# Fitting a nanobody to a RelE/StbE toxin

An exposed protein strand poses a double chemical problem. Its backbone needs hydrogen-bond partners at the right spacing, while the side chains around it need neighbours of suitable size and charge. The target here, a bacterial addiction module toxin of the RelE/StbE family, offers such a strand beside helices that mix hydrophobic and charged residues. The binder is a nanobody (VHH).

Every structure and every change in binding described here is a model's prediction, with nothing measured.

Target sequence: MPWGVKLKTGAAKAINKLDKPVRDRIKTFLAQLAEQDNPRINGKALQGKLSAYWRYRVGDYRLICQIQDDELIVLVVELGHRKDVYRDKH

Starting nanobody: EVQLVESGGGLVQPGGSLRLSCAASGRTSSLYIMAWFRQAPGQEREFVAGIRLRSGRTLYADSVRGRFTNSRDNSKNTLYLQMNSLRAEDTAVYYCAAGPIYDDSDTNLKPLAVYWGQGTLVTVSS

In silico complex, binder last:
């Protein structure tokens, strides 16, 4: 069952500001993710207050996603360099 | 992979109509959105019309709203663009684009599109 990949406004702005080679790597990753039966396999579930979210890595970039099983959508809520995406004081 | 092939371009007088087709083949089940873009000489490729394949929701650039209609054949992987009341400024190479990635606006699909066709030329001239 194929998945759609939706970028929230902030994530869409972030990907559009990236250099083309980096943007293309992320697009390729997301297209491959959309083809998997279970998009969770290549990601890591976050814990604590963010336990509903999944993190993916593409080079130095991180994608924080919400997986919406009922709609078959991977919602990218945040995308950015690993230093800028989601901060835990730990 | 997905392949996209456009057809239906040609020469038409101002005020005329054309219907473009974009046939998708390959792993088309992975497609979530399809769209038309166009590029006139010396200009950047611009969004014309898009459709979300699951809902059928369509969106149009302001310059074509009311004149162009996106539709698709449910039994085929084909996107159509019905172009009415054509004007000289509609002259361009029209490209089909598709992929699984989209955002809230749908009009900002150019950087997000994964697959592109080769284009079909539309000339509106007396």
């Amino acid at each position: 069952m194929p998945w759609g990949v939706k970028l929230k406004t902030g994530a869409a702005k972030a990907i559009n500001k990236l250099d083309k080679p980096v943007r293309d790597r992320i697009k390729t990753f997301l297209a491959q993710l959309a083809e998997q039966d279970n998009p969770r396999i290549n990601g890591k579930a976050l814990q604590g207050k963010l336990s509903a979210y999944w993190r993916y890595r593409v080079g130095d970039y991180r994608l924080i996603c919400q997986i919406q099983d009922d709609e078959l959508i991977v919602l990218v809520v945040e995308l950015g360099h690993r230093k800028d995406v989601y901060r835990d004081k730990h | 992979e997905v392949q996209l092939v456009e057809s239906g371009g040609g020469l038409v007088q101002p005020g005329g109509s054309l219907r473009l087709s974009c046939a998708a083949s390959g792993r088309t089940s992975s497609l979530y959105i399809m769209a038309w873009f166009r590029q006139a000489p010396g200009q950047e490729r611009e969004f014309v019309a898009g459709i979300r394949l699951r809902s059928g929701r369509t969106l149009y650039a302001d310059s074509v709203r009311g004149r162009f209609t996106n539709s698709r054949d449910n039994s085929k992987n084909t996107l159509y663009l019905q172009m009415n009341s054509l004007r000289a400024e509609d002259t361009a190479v029209y490209y089909c684009a598709a992929g699984p990635i989209y955002d809230d606006s749908d009009t900002n699909l150019k950087p997000l599109a994964v697959y592109w066709g080769q284009g079909t030329l539309v000339t509106v001239s007396s």

Residues are numbered sequentially along each chain, without an antibody numbering scheme. At the start, the binder's CDR3 loop pairs its backbone with target strand residues V5 and L7 and reaches across to the helices. CDR1 meets target G4 and E35, and CDR2 meets target P2, E71 and L72. Each design makes one swap in the running best, which is initially the starting nanobody.

## 1. D103→W

Is the D103→W design a poorer binder than the running best? Yes, it is predicted to be much poorer, and the swap is dropped.

The binder's D103, in CDR3, lies against target L7 and A12. Tryptophan touches the same residues, while binder P100 loses its contact with target A31. Exchanging a small acid for a large ring thus finds no new partner, and the bulk may shift the loop.

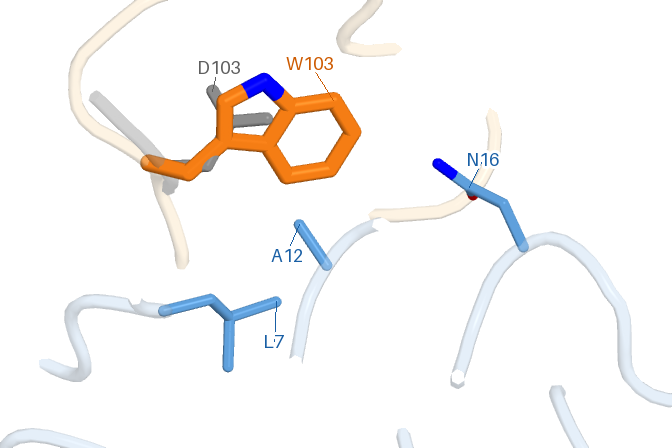
D103→W near target L7, A12 and N16, with the old side chain gray, the new one orange and target residues blue. Dashes in these pictures mark polar contacts in a single prediction; the text goes by what most predictions agree on, which may be fewer bonds.

## 2. I101→F

Should I101→F be avoided? Yes, predicted binding drops sharply, so isoleucine stays.

The binder's I101, in CDR3, nestles between target L7 on the strand and K27 and L30 on a helix. With phenylalanine, the model cannot place the binder reliably, leaving no new contacts to interpret. Both side chains are hydrophobic, so the likely difficulty is fitting a broad, rigid ring where a branched chain sits.

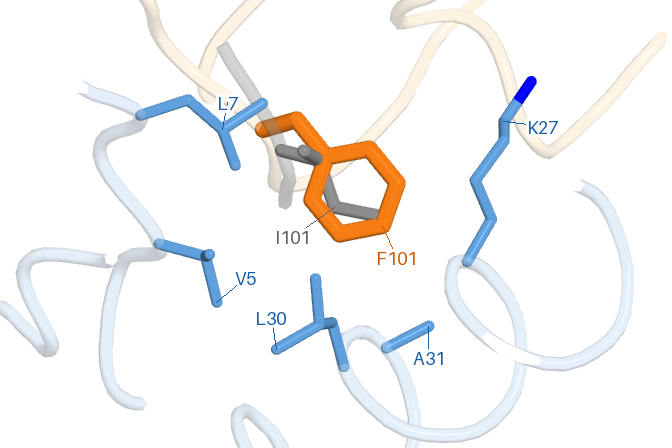
I101→F with target V5, L7, K27, L30 and A31.

## 3. Y32→R

Is Y32→R an upgrade over the running best? Yes, it is a predicted upgrade, and this design becomes the running best.

The binder's Y32, in CDR1, simply rests on target G4. Arginine keeps that contact and adds hydrogen bonds to the backbone of target P2 and L72. Its long chain ends in a group rich in hydrogen-bond donors, well suited to exposed carbonyl oxygens. These bonds probably outweigh the contact lost between binder L112 and target L7.

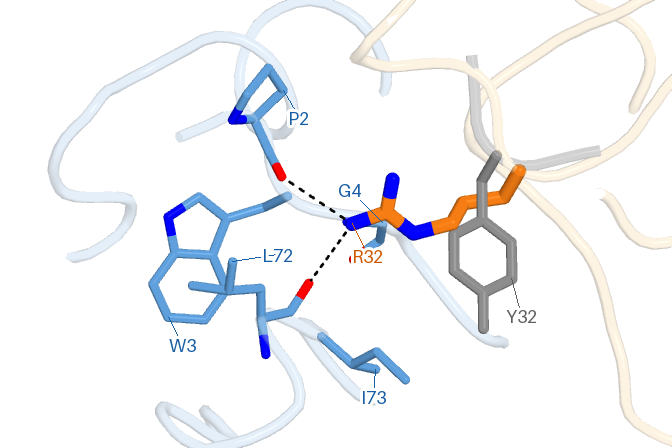
Y32→R with target P2, W3, G4, L72 and I73.

## 4. R54→N

Does R54→N hurt binding? Yes, it hurts in the prediction, and arginine is retained.

In the running best, the binder's R54 reaches from CDR2 to hydrogen-bond with the backbone of target E71. Asparagine makes no lasting contact with the target. It can also donate hydrogen bonds, but is presumably too short to span this gap. A new bond from binder R27 to the backbone of target E35 does not make up the difference.

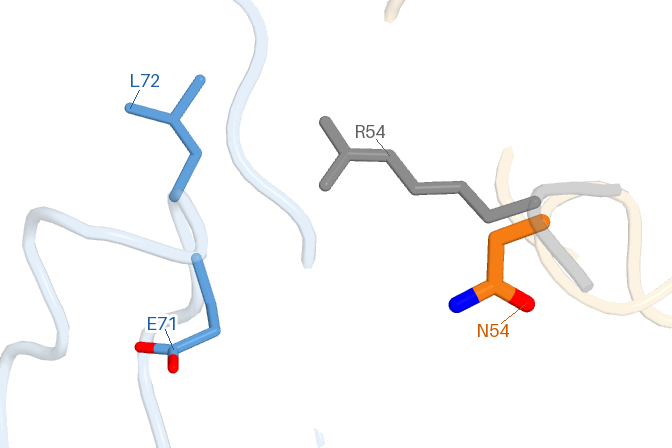
R54→N beside target E71 and L72.

## 5. Y102→Q

Is the Y102→Q design a poorer binder than the running best? Yes, it is expected to bind far more weakly and is set aside.

The binder's Y102, in CDR3, pairs its backbone with target V5 and L7 and also lies against V5 and K6. Glutamine preserves the pairing and the K6 contact, but loses the packing against V5. Binder R32 also loses its bond to target L72, although binder V114 now touches target K27. The ring appears to supply something that backbone pairing alone cannot.

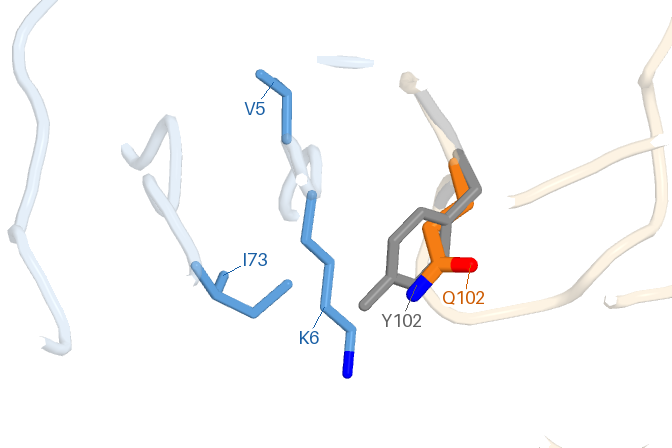
Y102→Q with target V5, K6 and I73.

## 6. D106→G

Should D106→G be avoided? Not necessarily, since predicted binding is about the same. With no clear gain, the running best is unchanged.

Position 106 is in the binder's CDR3, but neither aspartate nor glycine there keeps up a contact with the target. Removing the charge and loosening the backbone seem to matter little at this spot.

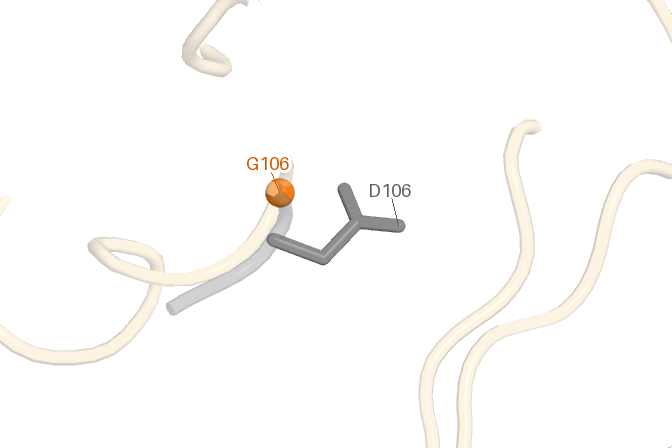
D106→G, with no target residue close enough to be drawn.

## 7. L112→G

Is L112→G an upgrade over the running best? No, it is a steep predicted downgrade, so leucine remains.

The binder's L112, in CDR3, leans on target I15, a natural hydrophobic pairing. The glycine design has no dependable modelled position on the target. Glycine removes the side chain and frees the backbone, so the loop may lose both a foothold and some of its shape.

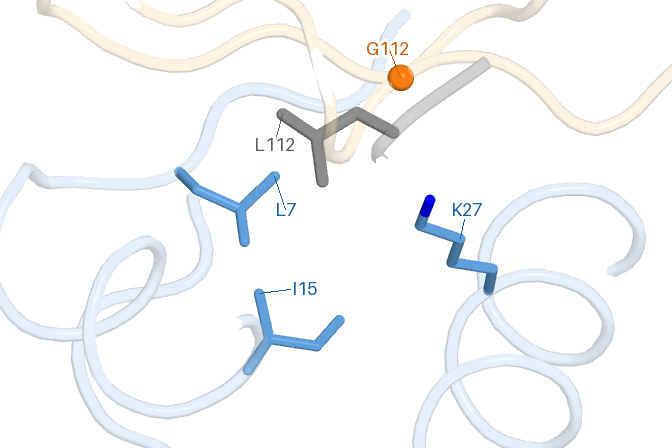
L112→G with target L7, I15 and K27.

## 8. Y102→N

Does Y102→N hurt binding? Yes, modelled binding falls, and the swap is not kept.

Asparagine maintains the binder's backbone pairing with target V5 and L7, but gives up tyrosine's packing against V5 and K6. The bond from binder R32 to target L72 disappears too. A short polar side chain probably covers too little of the strand. The contacts do not explain why it costs less than glutamine, which still reaches K6.

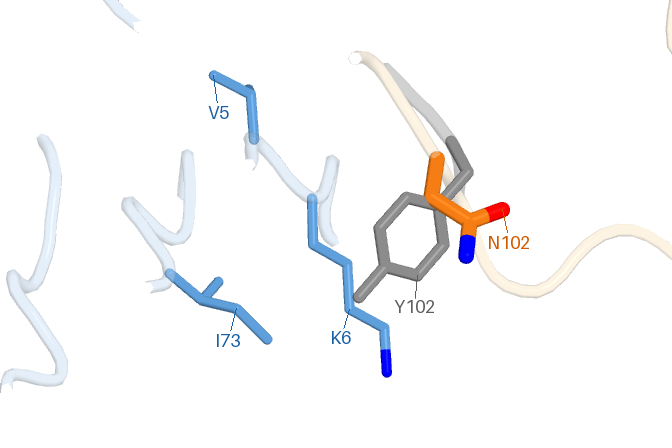
Y102→N with target V5, K6 and I73.

## 9. Y102→I

Is the Y102→I design a poorer binder than the running best? Yes, it is computed to be poorer, and tyrosine stays.

Isoleucine keeps the backbone pairing and touches target K6, but it too loses the packing against V5. Added contacts from binder R27 to target E35 and from binder V114 to target K27 do not compensate. Hydrophobic character alone seems insufficient, which points toward the reach and flat face of tyrosine.

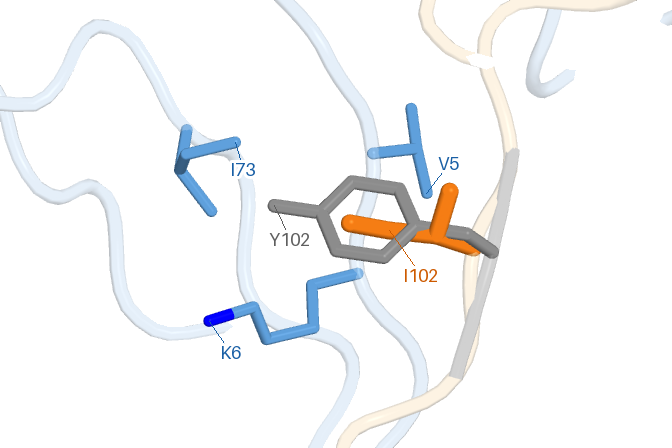
Y102→I with target V5, K6 and I73.

## 10. R32→N

Should R32→N be avoided? Yes, predicted binding drops steeply, so R32 is carried forward.

The binder's R32 lies over target G4 and bonds to the backbone of P2 and L72. Asparagine only grazes G4 and makes none of those bonds. Tyrosine also lacks them, so this position seems to need both length and a tip able to serve separated carbonyls.

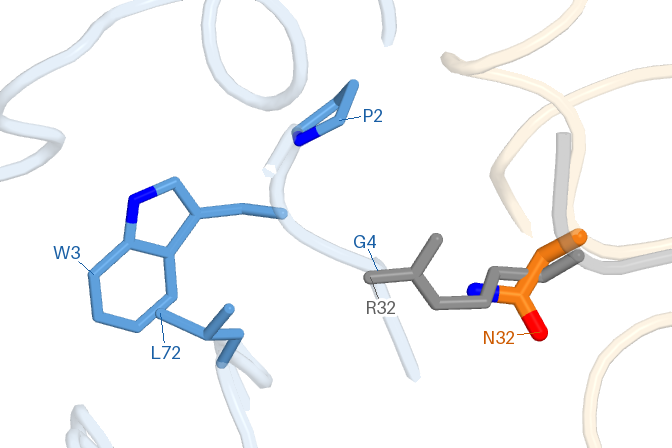
R32→N with target P2, W3, G4 and L72.

## 11. N108→L

Is N108→L an upgrade over the running best? Yes, predicted binding improves, and this design, carrying both R32 and L108, becomes the running best.

The binder's N108, in CDR3, hydrogen-bonds to target N16, whereas leucine has no persistent target contact. The surrounding contacts rearrange. Binder P111 settles against target R23 and binder L112 against target K27. Meanwhile, binder I101 and the P111 backbone let go of K27, and binder P100 leaves target A31.

The benefit may come from a different seating of the loop, though the contacts alone do not show why that seating is preferred.

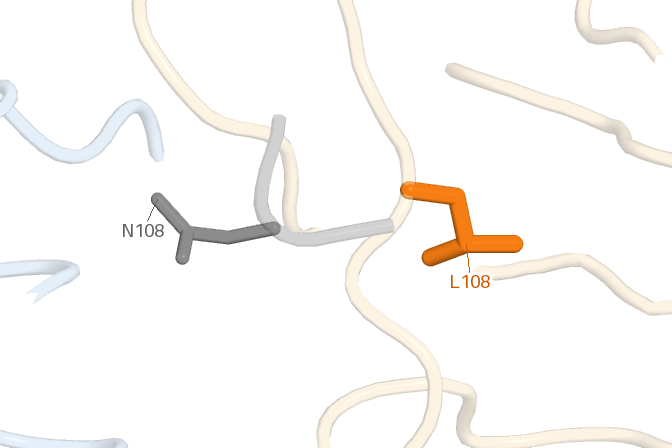
N108→L, with the old binder laid onto the new pose and no target residue close enough to be drawn.

## 12. D103→Q

Does D103→Q hurt binding? Yes, it hurts badly in the model, and aspartate is kept.

In the running best, the binder's D103 only brushes target K6, L7 and A12. Glutamine rests against A12, while the salt bridge from binder R27 to target E35 is lost. Such light local contacts hardly explain so large a loss. Glutamine and tryptophan are both larger than aspartate and uncharged, so size, charge or an effect on loop shape could be responsible.

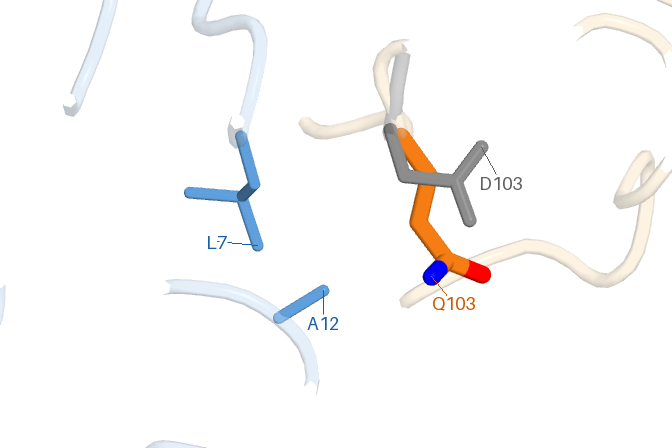
D103→Q beside target L7 and A12.

## 13. D104→Y

Is the D104→Y design a poorer binder than the running best? Yes, its predicted binding is far weaker, and the swap is discarded.

The binder's D104, in CDR3, pairs its backbone with target L7, lies against K8 and hydrogen-bonds to the backbone of T9. Tyrosine keeps the pairing and spreads over target K6, L7, K8 and L75, but loses the T9 bond. Other contacts come and go, with binder R32 releasing target L72 and binder P111 leaving target R23.

A broader footprint apparently cannot replace a small hydrogen-bond acceptor whose negative charge suits the nearby lysines.

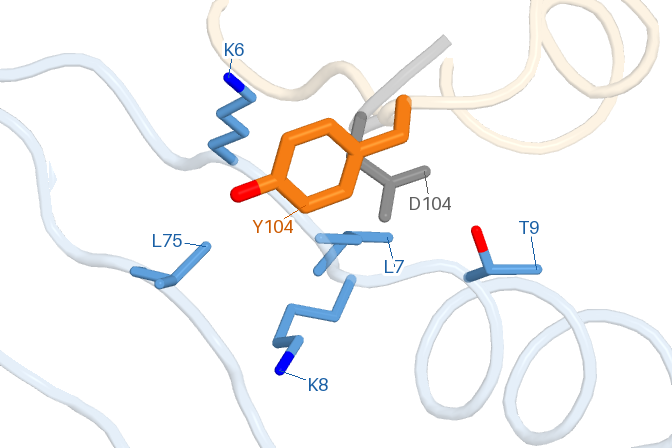
D104→Y with target K6, L7, K8, T9 and L75.

## 14. A113→Q

Should A113→Q be avoided? Yes, expected binding falls heavily, so alanine stays.

The binder's A113, in CDR3, hydrogen-bonds to target K27 through its backbone. With glutamine, the model finds no convincing arrangement of the complex. Glutamine has the same backbone atoms, so its longer side chain may be crowding the approach to the helix or disturbing the loop.

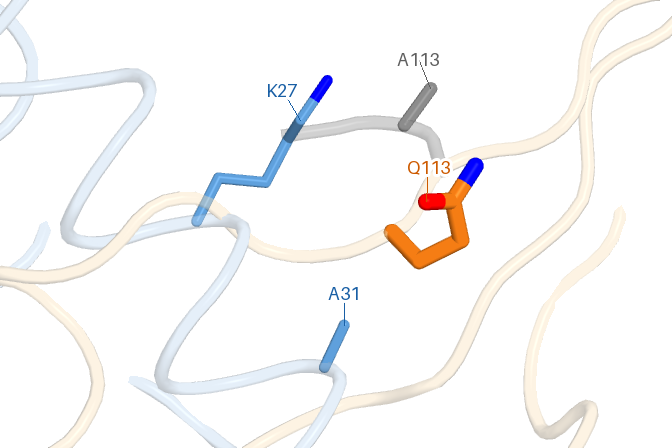
A113→Q near target K27 and A31, with the variant laid onto the earlier design's pose.

## 15. P111→F

Is P111→F an upgrade over the running best? No, it is a predicted downgrade, and proline remains.

The binder's P111, in CDR3, sits against target R23. Phenylalanine gives this up and bonds through its backbone to target K27. Some packing is gained elsewhere, but polar links break between binder R27 and target E35, binder R32 and target L72, and binder D104 and target L7. Such scattered losses suggest that proline's rigidity helps set the position of the whole binder.

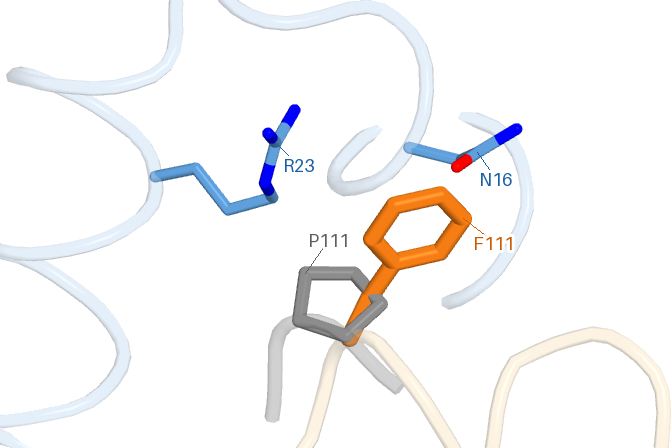
P111→F beside target N16 and R23.

## 16. I101→F

Does I101→F hurt binding now that R32 and L108 are present? Yes, the predicted loss is again large, and isoleucine is retained.

Here the binder's I101 contacts target V5, L7 and L30. This time phenylalanine can be placed, touching V5, K27, L30 and A31 but leaving L7. Binder P111 shifts from target R23 toward N16 and K27, while binder P100 loses target A34 and binder L112 loses K27. The ring seems to sit toward the helix and displace its neighbours, consistent with a poor match in shape.

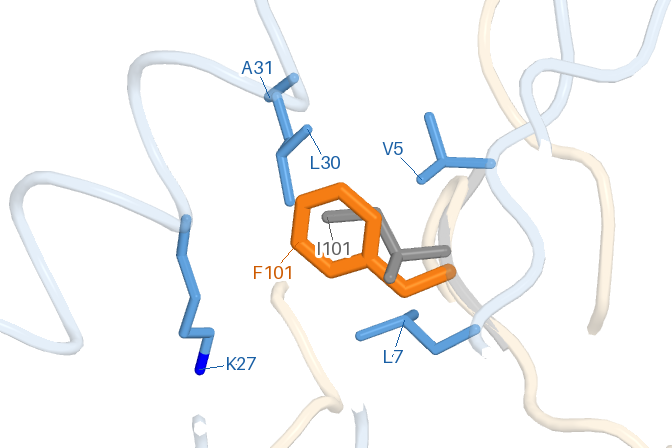
I101→F with target V5, L7, K27, L30 and A31.

## 17. L109→I

Is the L109→I design a poorer binder than the running best? Yes, the model rates it poorer, so leucine stays.

The binder's L109, in CDR3, lightly skims target L7, A12 and N16. Isoleucine skims only A12 and N16. Binder I101 also loses target L7, although binder L112 gains it and binder V114 reaches target A31. The two side chains are isomers, so moving the branch nearer the backbone may be enough to upset the packing around L7.

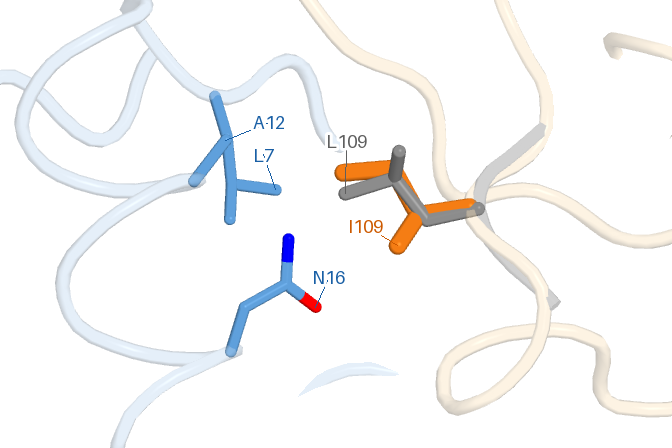
L109→I with target L7, A12 and N16.

## 18. Y102→T

Should Y102→T be avoided? Yes, computed binding drops a long way, and the swap is left behind.

Threonine generally suits strands, and it preserves the binder's backbone pairing with target V5 and L7. However, it loses tyrosine's packing against V5 and K6. Binder P111 also leaves target R23, and binder L112 leaves I15 and K27, despite gains near target P2, A31 and E35. Every replacement tried here loses the packing against V5, making that a plausible shared cause.

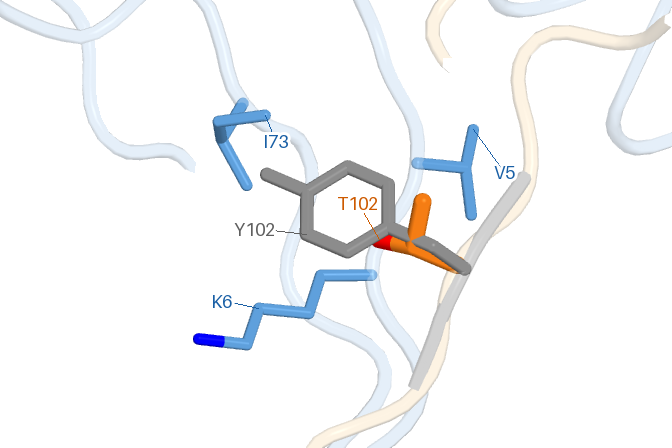
Y102→T with target V5, K6 and I73.

## 19. L112→G

Is L112→G an upgrade over the running best, which now carries L108? No, it is again a large predicted downgrade, and leucine is kept.

The binder's L112 now lies against both target I15 and K27. With glycine, the placement of the binder is once more too uncertain to yield contacts. The same result in both backgrounds supports the idea that this leucine braces CDR3 against the helices.

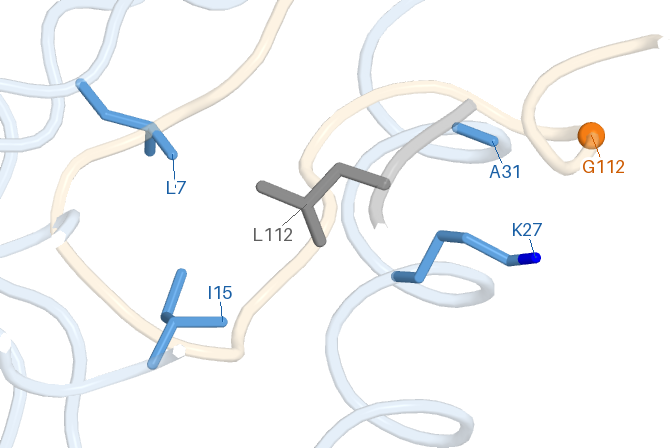
L112→G near target L7, I15, K27 and A31, with the variant laid onto the earlier design's pose.

## The resulting nanobody

The best design overall is design 11, which combines Y32→R and N108→L. It is predicted to bind far better than the starting nanobody, and its interface is modelled with confidence.

Final sequence: EVQLVESGGGLVQPGGSLRLSCAASGRTSSLRIMAWFRQAPGQEREFVAGIRLRSGRTLYADSVRGRFTNSRDNSKNTLYLQMNSLRAEDTAVYYCAAGPIYDDSDTLLKPLAVYWGQGTLVTVSS

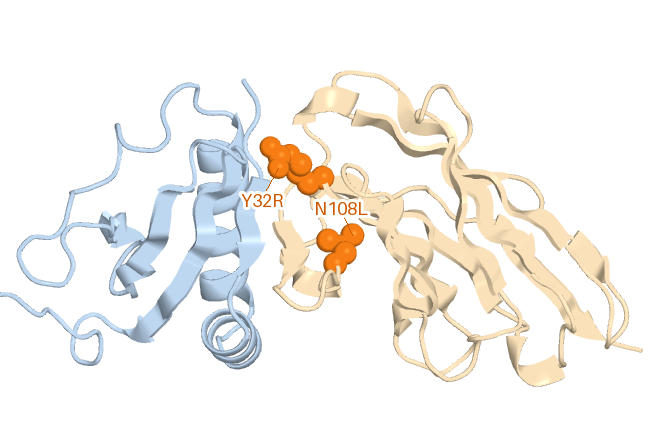
The whole final complex, with the target pale blue, the binder pale orange and the side chains that differ from the start as orange spheres.

## What this target wants from a binder

The predictions favor a CDR3 that runs along the target's strand, with the backbones of binder P100, Y102 and D104 bonded to target V5 and L7. Side chains matter on top of that pairing. Binder position 101 prefers branched isoleucine to an aromatic ring among target V5, L7 and L30. Position 102 prefers tyrosine across target V5 and K6, and position 104 prefers aspartate near target K8 and T9.

Against the helices, the predictions favor rigid proline at binder position 111, hydrophobic leucine at 112 and small alanine at 113. Binder D103, L108 and L109 are also preferred despite little or no direct contact, perhaps because they shape the loop. Position 106 tolerates glycine.

Outside CDR3, long hydrogen-bond donors are favored: binder R32 reaches the backbone of target P2 and L72, and binder R54 reaches that of E71. Binder R27 adds a salt bridge to target E35, though no swap tests it.

The predictions argue against shortening the arginines at binder positions 32 and 54, replacing the ring at 102 with a smaller side chain, or stripping the side chain from 112. They also disfavor the bulkier residues tried at 101, 103, 104, 111 and 113, even where those touch more of the target.